Student: The target is a WapI family immunity protein from an unclassified Mucilaginibacter: MKEKEELFFELNINGDSITMIPLKIINYNSELSWDNNWIKTQIIIKVGGFKGDYTGEFMVSDFLRFRDELKVLYTNLDSSAKFSGYEGYLEIDIKGDGTGHLNAACVAVERSATLFGSELKFELAFDQTYIPGFIKQLDDIANRFPVIK

The starting design is a 94-residue minibinder: MRELFDAIERGEADVDAIIDAASRPDAKDELREVFRERPGLSEPLRELILPMFIASYAMEKASRTGTEEEAEYLYEHSARKIREAYDEYVASRQ

A model of the two together, with the target as the first chain:
Amino acid sequence: MKEKEELFFELNINGDSITMIPLKIINYNSELSWDNNWIKTQIIIKVGGFKGDYTGEFMVSDFLRFRDELKVLYTNLDSSAKFSGYEGYLEIDIKGDGTGHLNAACVAVERSATLFGSELKFELAFDQTYIPGFIKQLDDIANRFPVIK
Amino acid sequence: MRELFDAIERGEADVDAIIDAASRPDAKDELREVFRERPGLSEPLRELILPMFIASYAMEKASRTGTEEEAEYLYEHSARKIREAYDEYVASRQ
């Protein structure tokens, strides 16, 4: 009910999941308008016996590009759609086989301030029926965090 | 990268050279090797390695997926973060 106002993207396949929760625009105290397009994002990974809960930074355009590529993938099932940021916190590379079967090759990277970080690679298999939900979630994110030039 | 990193540790590196090295295609892999070879790095120095690593990743992605304007912004954004971290490292040596 009220939780329905939370903005997120979630890929969840039988309890194995990647969740991205955009939290707020990062204020760099800058006169450069491009700096206002960075979004602090919580990343939650649950895959088998592995669990991650960390924050990363993405530009608004990263979410928009992913949404647009997912729209193409939904109409051309032999194409791909990739989510990635410019700072390497998470990659979700979804590829279709032309029949509606989809595979997401995922790399999650936690970067605490003390080390190069930890990297988790995994794959999730699903089908095209998930795509409309992904697009709606990304549309909602884009409406809340419009591009600033 | 090793010679540059020796100069970084001494606080004698040219920050523009650091930025240029971090922006190269394979810098992130070289940085992993430097870190593995030097497990006793100070915390301020480890905090410089992170923005250098991120810069290499950002520039690689921008070259494949960004517009020219976006790539230019990302380079300057990355350079700013590296410069700030190096200034803090140099200050920490005093």

How does it sit on the target?

Tutor: The structures and binding outcomes here are all computed estimates, not measurements. On binder helix 3, Phe35 rests against target Leu115 and Phe116. Helix 4 follows the target loop around Tyr86, where binder Ala58 makes a backbone hydrogen bond. Helix 5 covers target Trp34, Asp35 and Trp38.

Student: What does the first change, F53V, do?

Tutor: Predicted binding is essentially unchanged. This helix 4 position touches target Phe116 with either the aromatic ring or the smaller valine. The starting sequence remains the working design.

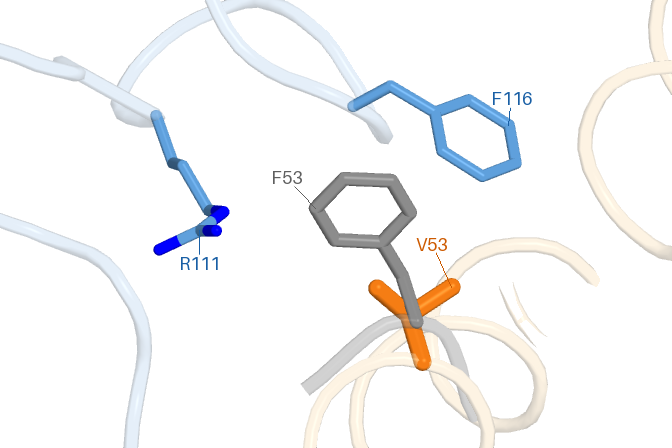
F53V is shown with the old side chain in gray, the new one in orange, and target Arg111 and Phe116 in blue. Here and below, any dashes link polar atoms that lie close in one sampled model; a bond that most other predictions lack is treated as absent in the text.

Student: What about F35R, on helix 3?

Tutor: It is predicted to boost binding and is kept. Arginine's long stem stays against target Phe116, though the Leu115 contact goes. The binder shifts, bringing its Leu50 against target Glu87 and its Ile54 and Tyr57 against Tyr86, while its Ala58 and Phe53 lose contacts. The gain may come from this repositioning.

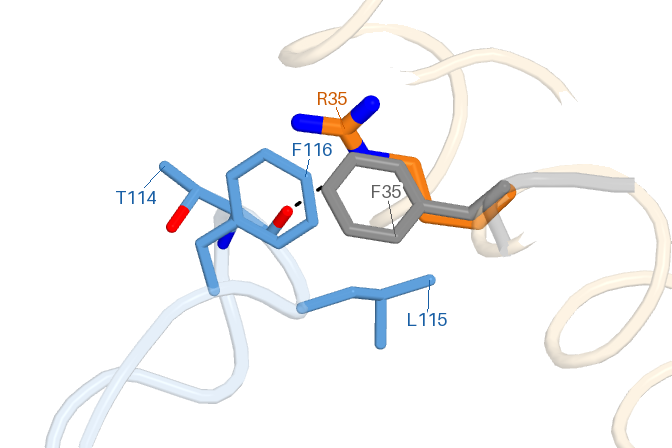
F35R appears beside target Thr114, Leu115 and Phe116, with the old binder overlaid on the new pose.

Student: And R38W, a turn further along?

Tutor: It scores above the working design and replaces it. Neither side chain holds a stable contact with the target, so direct contacts don't explain the gain. The binder moves again: its Arg32 reaches target Phe116, and its Ile54 trades target Tyr86 for Arg111.

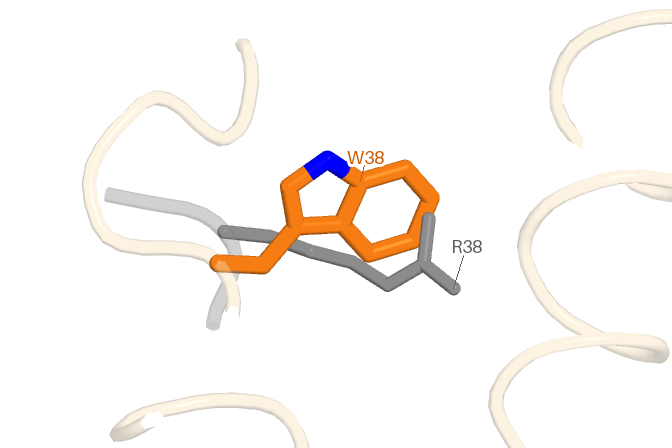
R38W is shown with the old binder overlaid on the new pose and no target residue near enough to draw.

Student: How does H77R fare on helix 5?

Tutor: It scores about level, so histidine stays. Arginine still touches target Trp38 but exchanges Tyr28 packing and an Asp35 hydrogen bond for salt bridges to Glu57 and Glu87. Binder Lys81 loses its bridges to those same glutamates, so one positive residue may simply be replacing another.

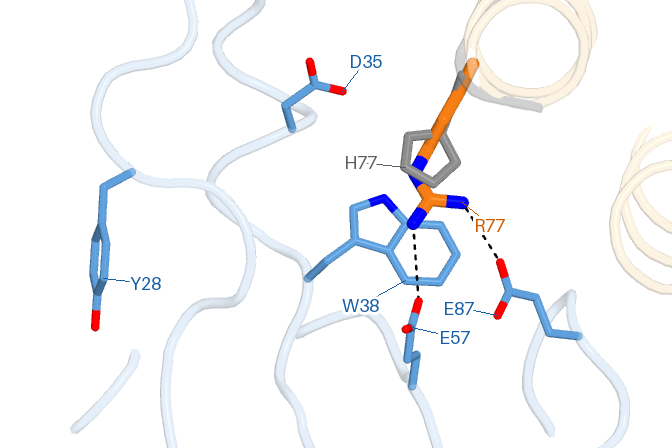
H77R is shown among target Tyr28, Asp35, Trp38, Glu57 and Glu87.

Student: What happens with F53L, Y73F and H77K together?

Tutor: They bring a predicted loss and are dropped. Binder Leu53 touches target Leu115 instead of Phe116, and binder Lys77 swaps the target Asp35 bond for bridges to Glu57 and Glu87. On helix 5, Phe73 lacks tyrosine's hydroxyl and loses the hydrogen bonds to target Asp35 and Trp38. That is a plausible cost, but this round doesn't isolate it.

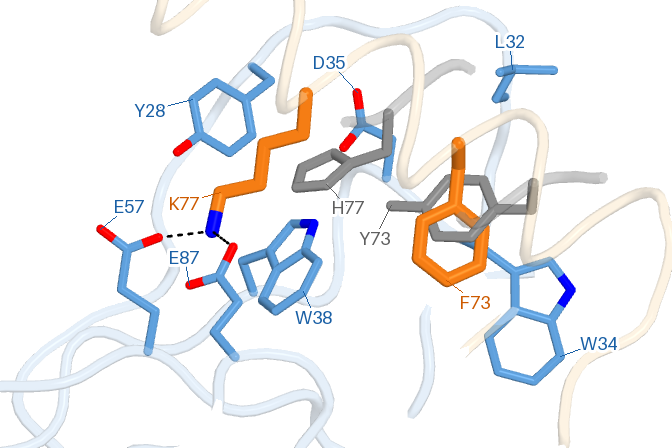
Y73F and H77K appear with target Tyr28, Leu32, Trp34, Asp35, Trp38, Glu57 and Glu87.

Student: What does the charge reversal E47K do?

Tutor: It is predicted to diminish binding sharply, so Glu47 stays. This helix 4 glutamate only grazes target Ala113, and lysine finds no lasting partner. Farther off, binder Tyr73 loses hydrogen bonds to target Asp35 and Trp38. The local contacts don't account for so large a loss.

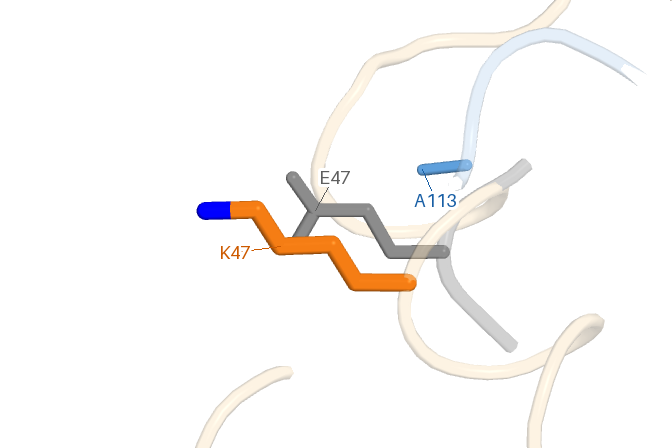
E47K is shown near target Ala113.

Student: How about D29E, L31E and H77R?

Tutor: The combination gives a predicted gain, and all three enter the working design. On helix 3, position 29 stays clear of the target, while Glu31 lies against target Phe116, which leucine only brushed. Binder Arg77 again bridges to target Glu57 and Glu87. Binder Val34 now meets Phe116 too, and binder Arg35 and Trp38 hydrogen-bond to the target backbone at Gly117 and Ala113, respectively. Since H77R alone is neutral, the helix 3 changes probably matter, perhaps in concert with it.

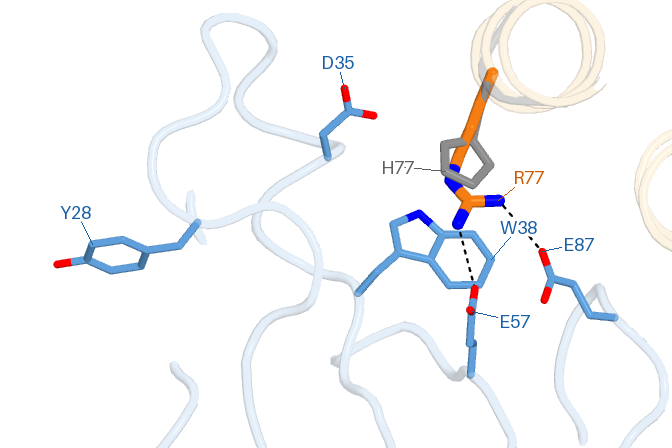
H77R appears with target Tyr28, Asp35, Trp38, Glu57 and Glu87.

Student: What does F53L do by itself?

Tutor: It scores below the working design and is set aside. Binder Phe53 now spans target Arg111 and Phe116, whereas leucine reaches only Phe116. Binder Arg35 and Trp38 also lose their bonds to the target backbone. Valine is tolerated in the starting design, so the ring's value may depend on the newer pose.

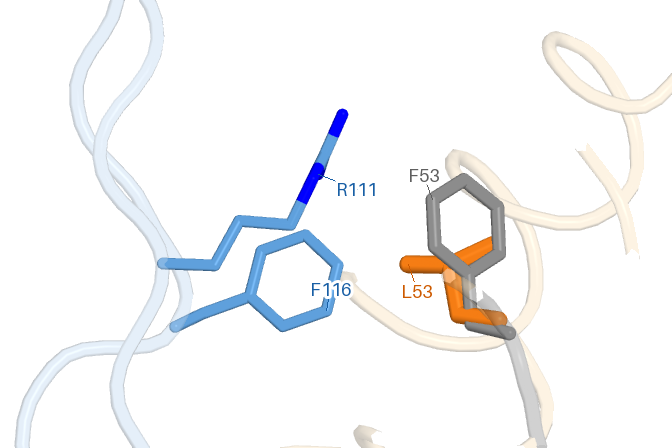
F53L is shown beside target Arg111 and Phe116.

Student: And the round with R46V, Y57K and R77H?

Tutor: The predicted loss is large, and none is kept. On helix 4, Val46 gives up arginine's hydrogen bond to the target Thr114 backbone. Binder Lys57 only skims the target, where tyrosine's broad ring lay along Tyr86, Glu87 and Gly88. Binder His77 trades its salt bridges back for target Tyr28 and Asp35. The earlier neutral swap at 77 points toward the helix 4 changes, without separating them.

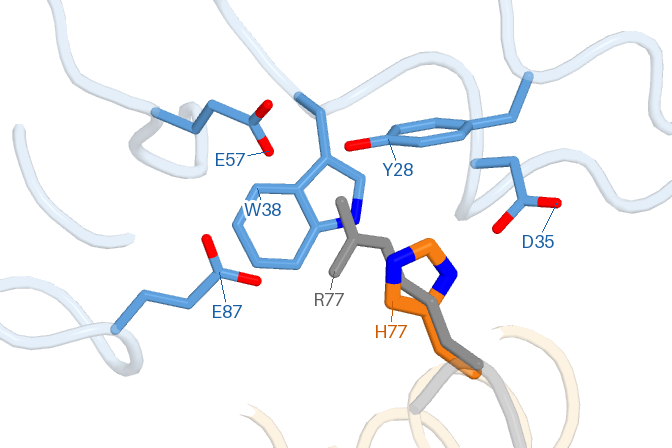
R77H is shown among target Tyr28, Asp35, Trp38, Glu57 and Glu87.

Student: What comes of R35H, L50T and K61L?

Tutor: They score far below the working design, which stands. Binder His35 keeps target Phe116 but loses the Gly117 bond. On helix 4, the shorter Thr50 retains target Arg111 but lets go of Ser112 and Phe116. Binder Leu61 still touches target Tyr86, yet cannot supply lysine's hydrogen bonds to Ser84 and Gly85 or its salt bridge to Glu91. Any of these could contribute.

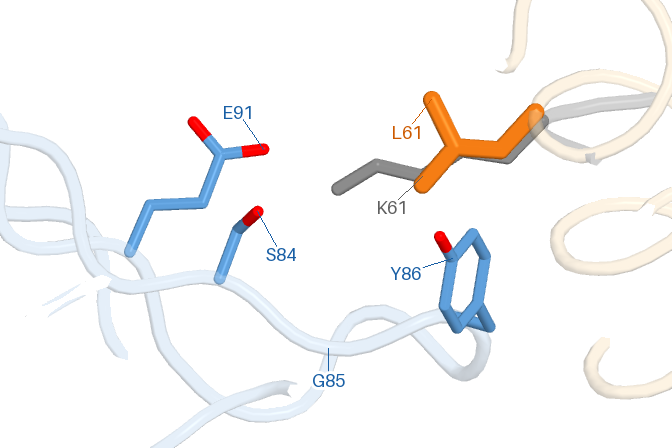
K61L appears with target Ser84, Gly85, Tyr86 and Glu91.

Student: How does Y73R compare?

Tutor: Predicted binding hardly moves, and tyrosine stays. Arginine keeps the contact with target Trp34 but loses the hydrogen bonds to Asp35 and Trp38, while binder Leu74 gains contact with Trp34. Those bonds therefore seem dispensable here, which cautions against blaming them for the earlier losses.

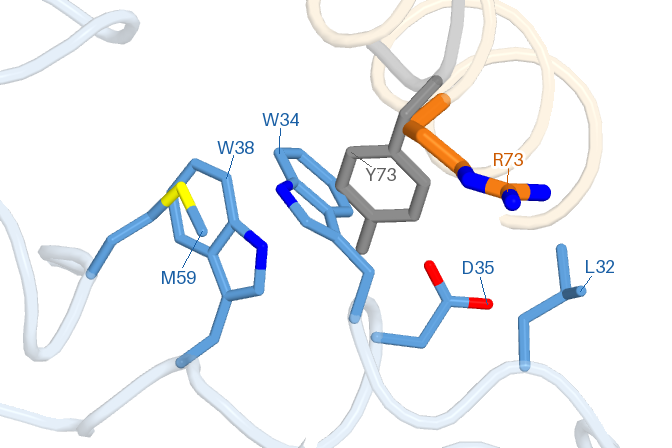
Y73R is shown with target Leu32, Trp34, Asp35, Trp38 and Met59.

Student: What about I54E, A62V and E69L?

Tutor: Together they are predicted to diminish binding greatly, so they are discarded. On helix 4, Glu54 gains a hydrogen bond to target Tyr89, but leaves Arg111 and puts negative charge beside Glu87. Binder Val62 touches target Tyr86 as alanine did, and Leu69 on helix 5 loses target Trp34. Charge repulsion is a reasonable suspect, though it isn't tested alone.

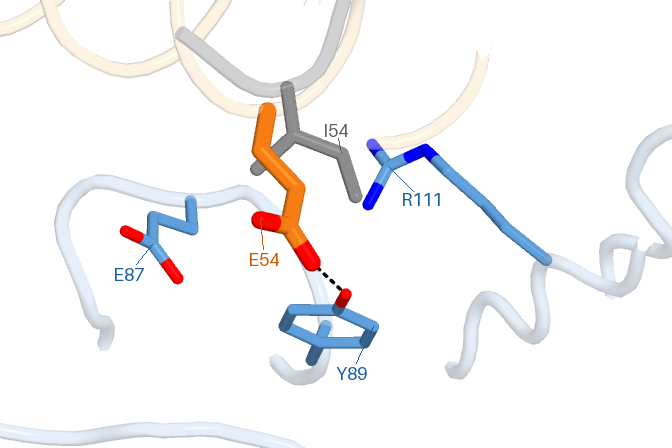
I54E appears beside target Glu87, Tyr89 and Arg111.

Student: What is the effect of A58S?

Tutor: It scores about the same, and alanine is retained. Alanine's packing and backbone-to-backbone bond with target Tyr86 give way to a serine hydrogen bond to that backbone, while binder Glu70 loses its Tyr86 bond. The new bond may roughly offset the losses.

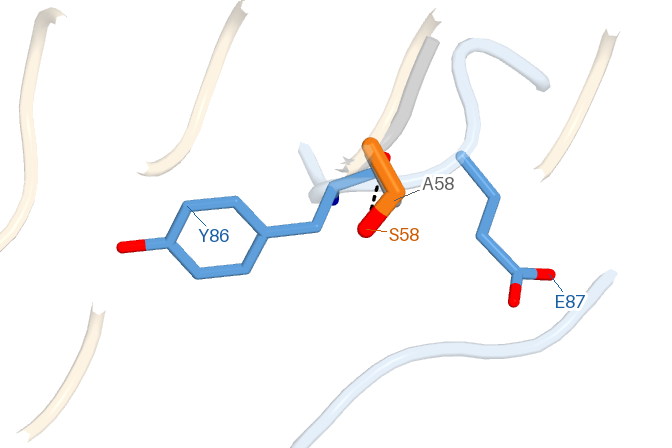
A58S is shown next to target Tyr86 and Glu87.

Student: And I54L?

Tutor: That is a predicted loss, so isoleucine stays. Leucine touches target Glu87 but misses Arg111, and binder Trp38 loses its bond to the target Thr114 backbone. The two side chains are alike in size and greasiness, which suggests that the branching matters.

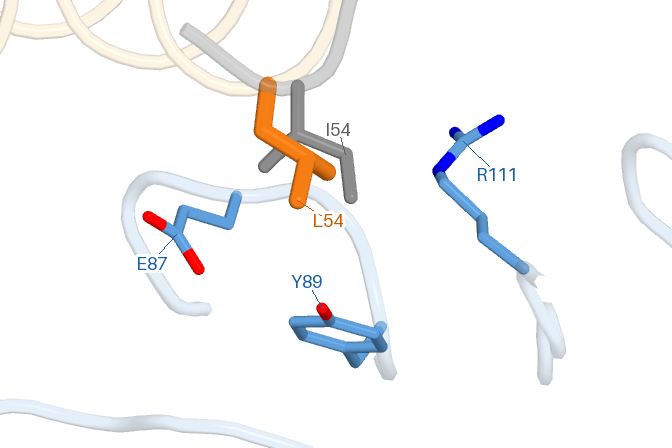
I54L appears with target Glu87, Tyr89 and Arg111.

Student: What happens with W38R?

Tutor: It scores below the working design, so tryptophan stays. By now binder Trp38 lies against target Ala113, Leu115 and Phe116 and hydrogen-bonds to the backbone of Ala113 and Thr114. Arginine merely brushes Phe116, and binder Glu31 and Leu50 lose their hold on that ring. The bulky indole probably helps seat this loop.

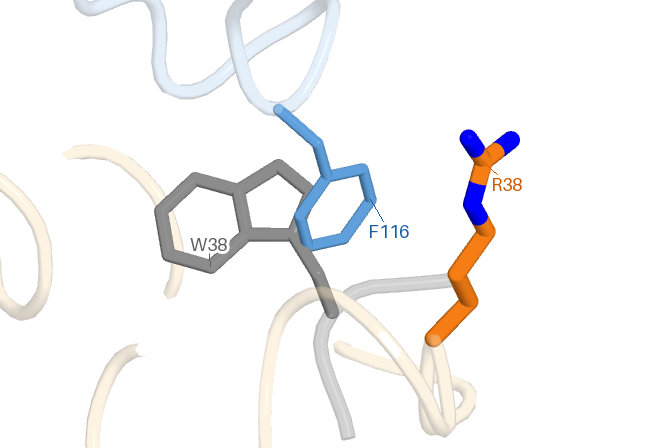
W38R is shown near target Phe116, with the old binder overlaid on the new pose.

Student: Which design is best overall?

Tutor: The one carrying D29E, L31E, F35R, R38W and H77R, which scores far above the start and has a confidently predicted interface: MRELFDAIERGEADVDAIIDAASRPDAKEEEREVRREWPGLSEPLRELILPMFIASYAMEKASRTGTEEEAEYLYERSARKIREAYDEYVASRQ

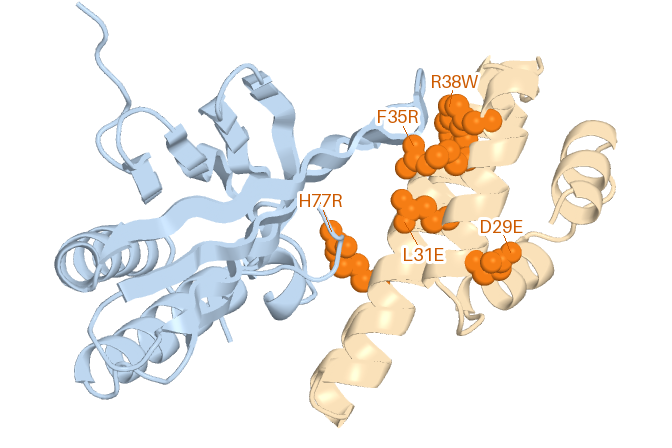
The final complex shows the target in pale blue and the binder in pale orange, with side chains that differ from the start as orange spheres.

Student: So what does this target want from a binder?

Tutor: The predictions favor surrounding target Phe116 with binder Glu31, Val34, Arg35, Trp38, Leu50 and Phe53, so long charged side chains can serve alongside hydrophobic ones. Hydrogen-bond donors at binder positions 35, 38 and 46 meet that loop's backbone.

Along the target Tyr86 loop, they favor a binder with branched Ile54, aromatic Tyr57, a small residue at 58 and positive Lys61, though the evidence for 57 and 61 comes from combined changes. Helix 5 covers the target's tryptophans and offers positive charge to the nearby acids, accepting tyrosine or arginine at 73 and histidine or arginine at 77.

In the binder, the predictions argue against leucine at 53 or 54, arginine at 38 and lysine at 47. More tentatively, they disfavor shortening the side chains that reach these loops or placing an acid beside target Glu87.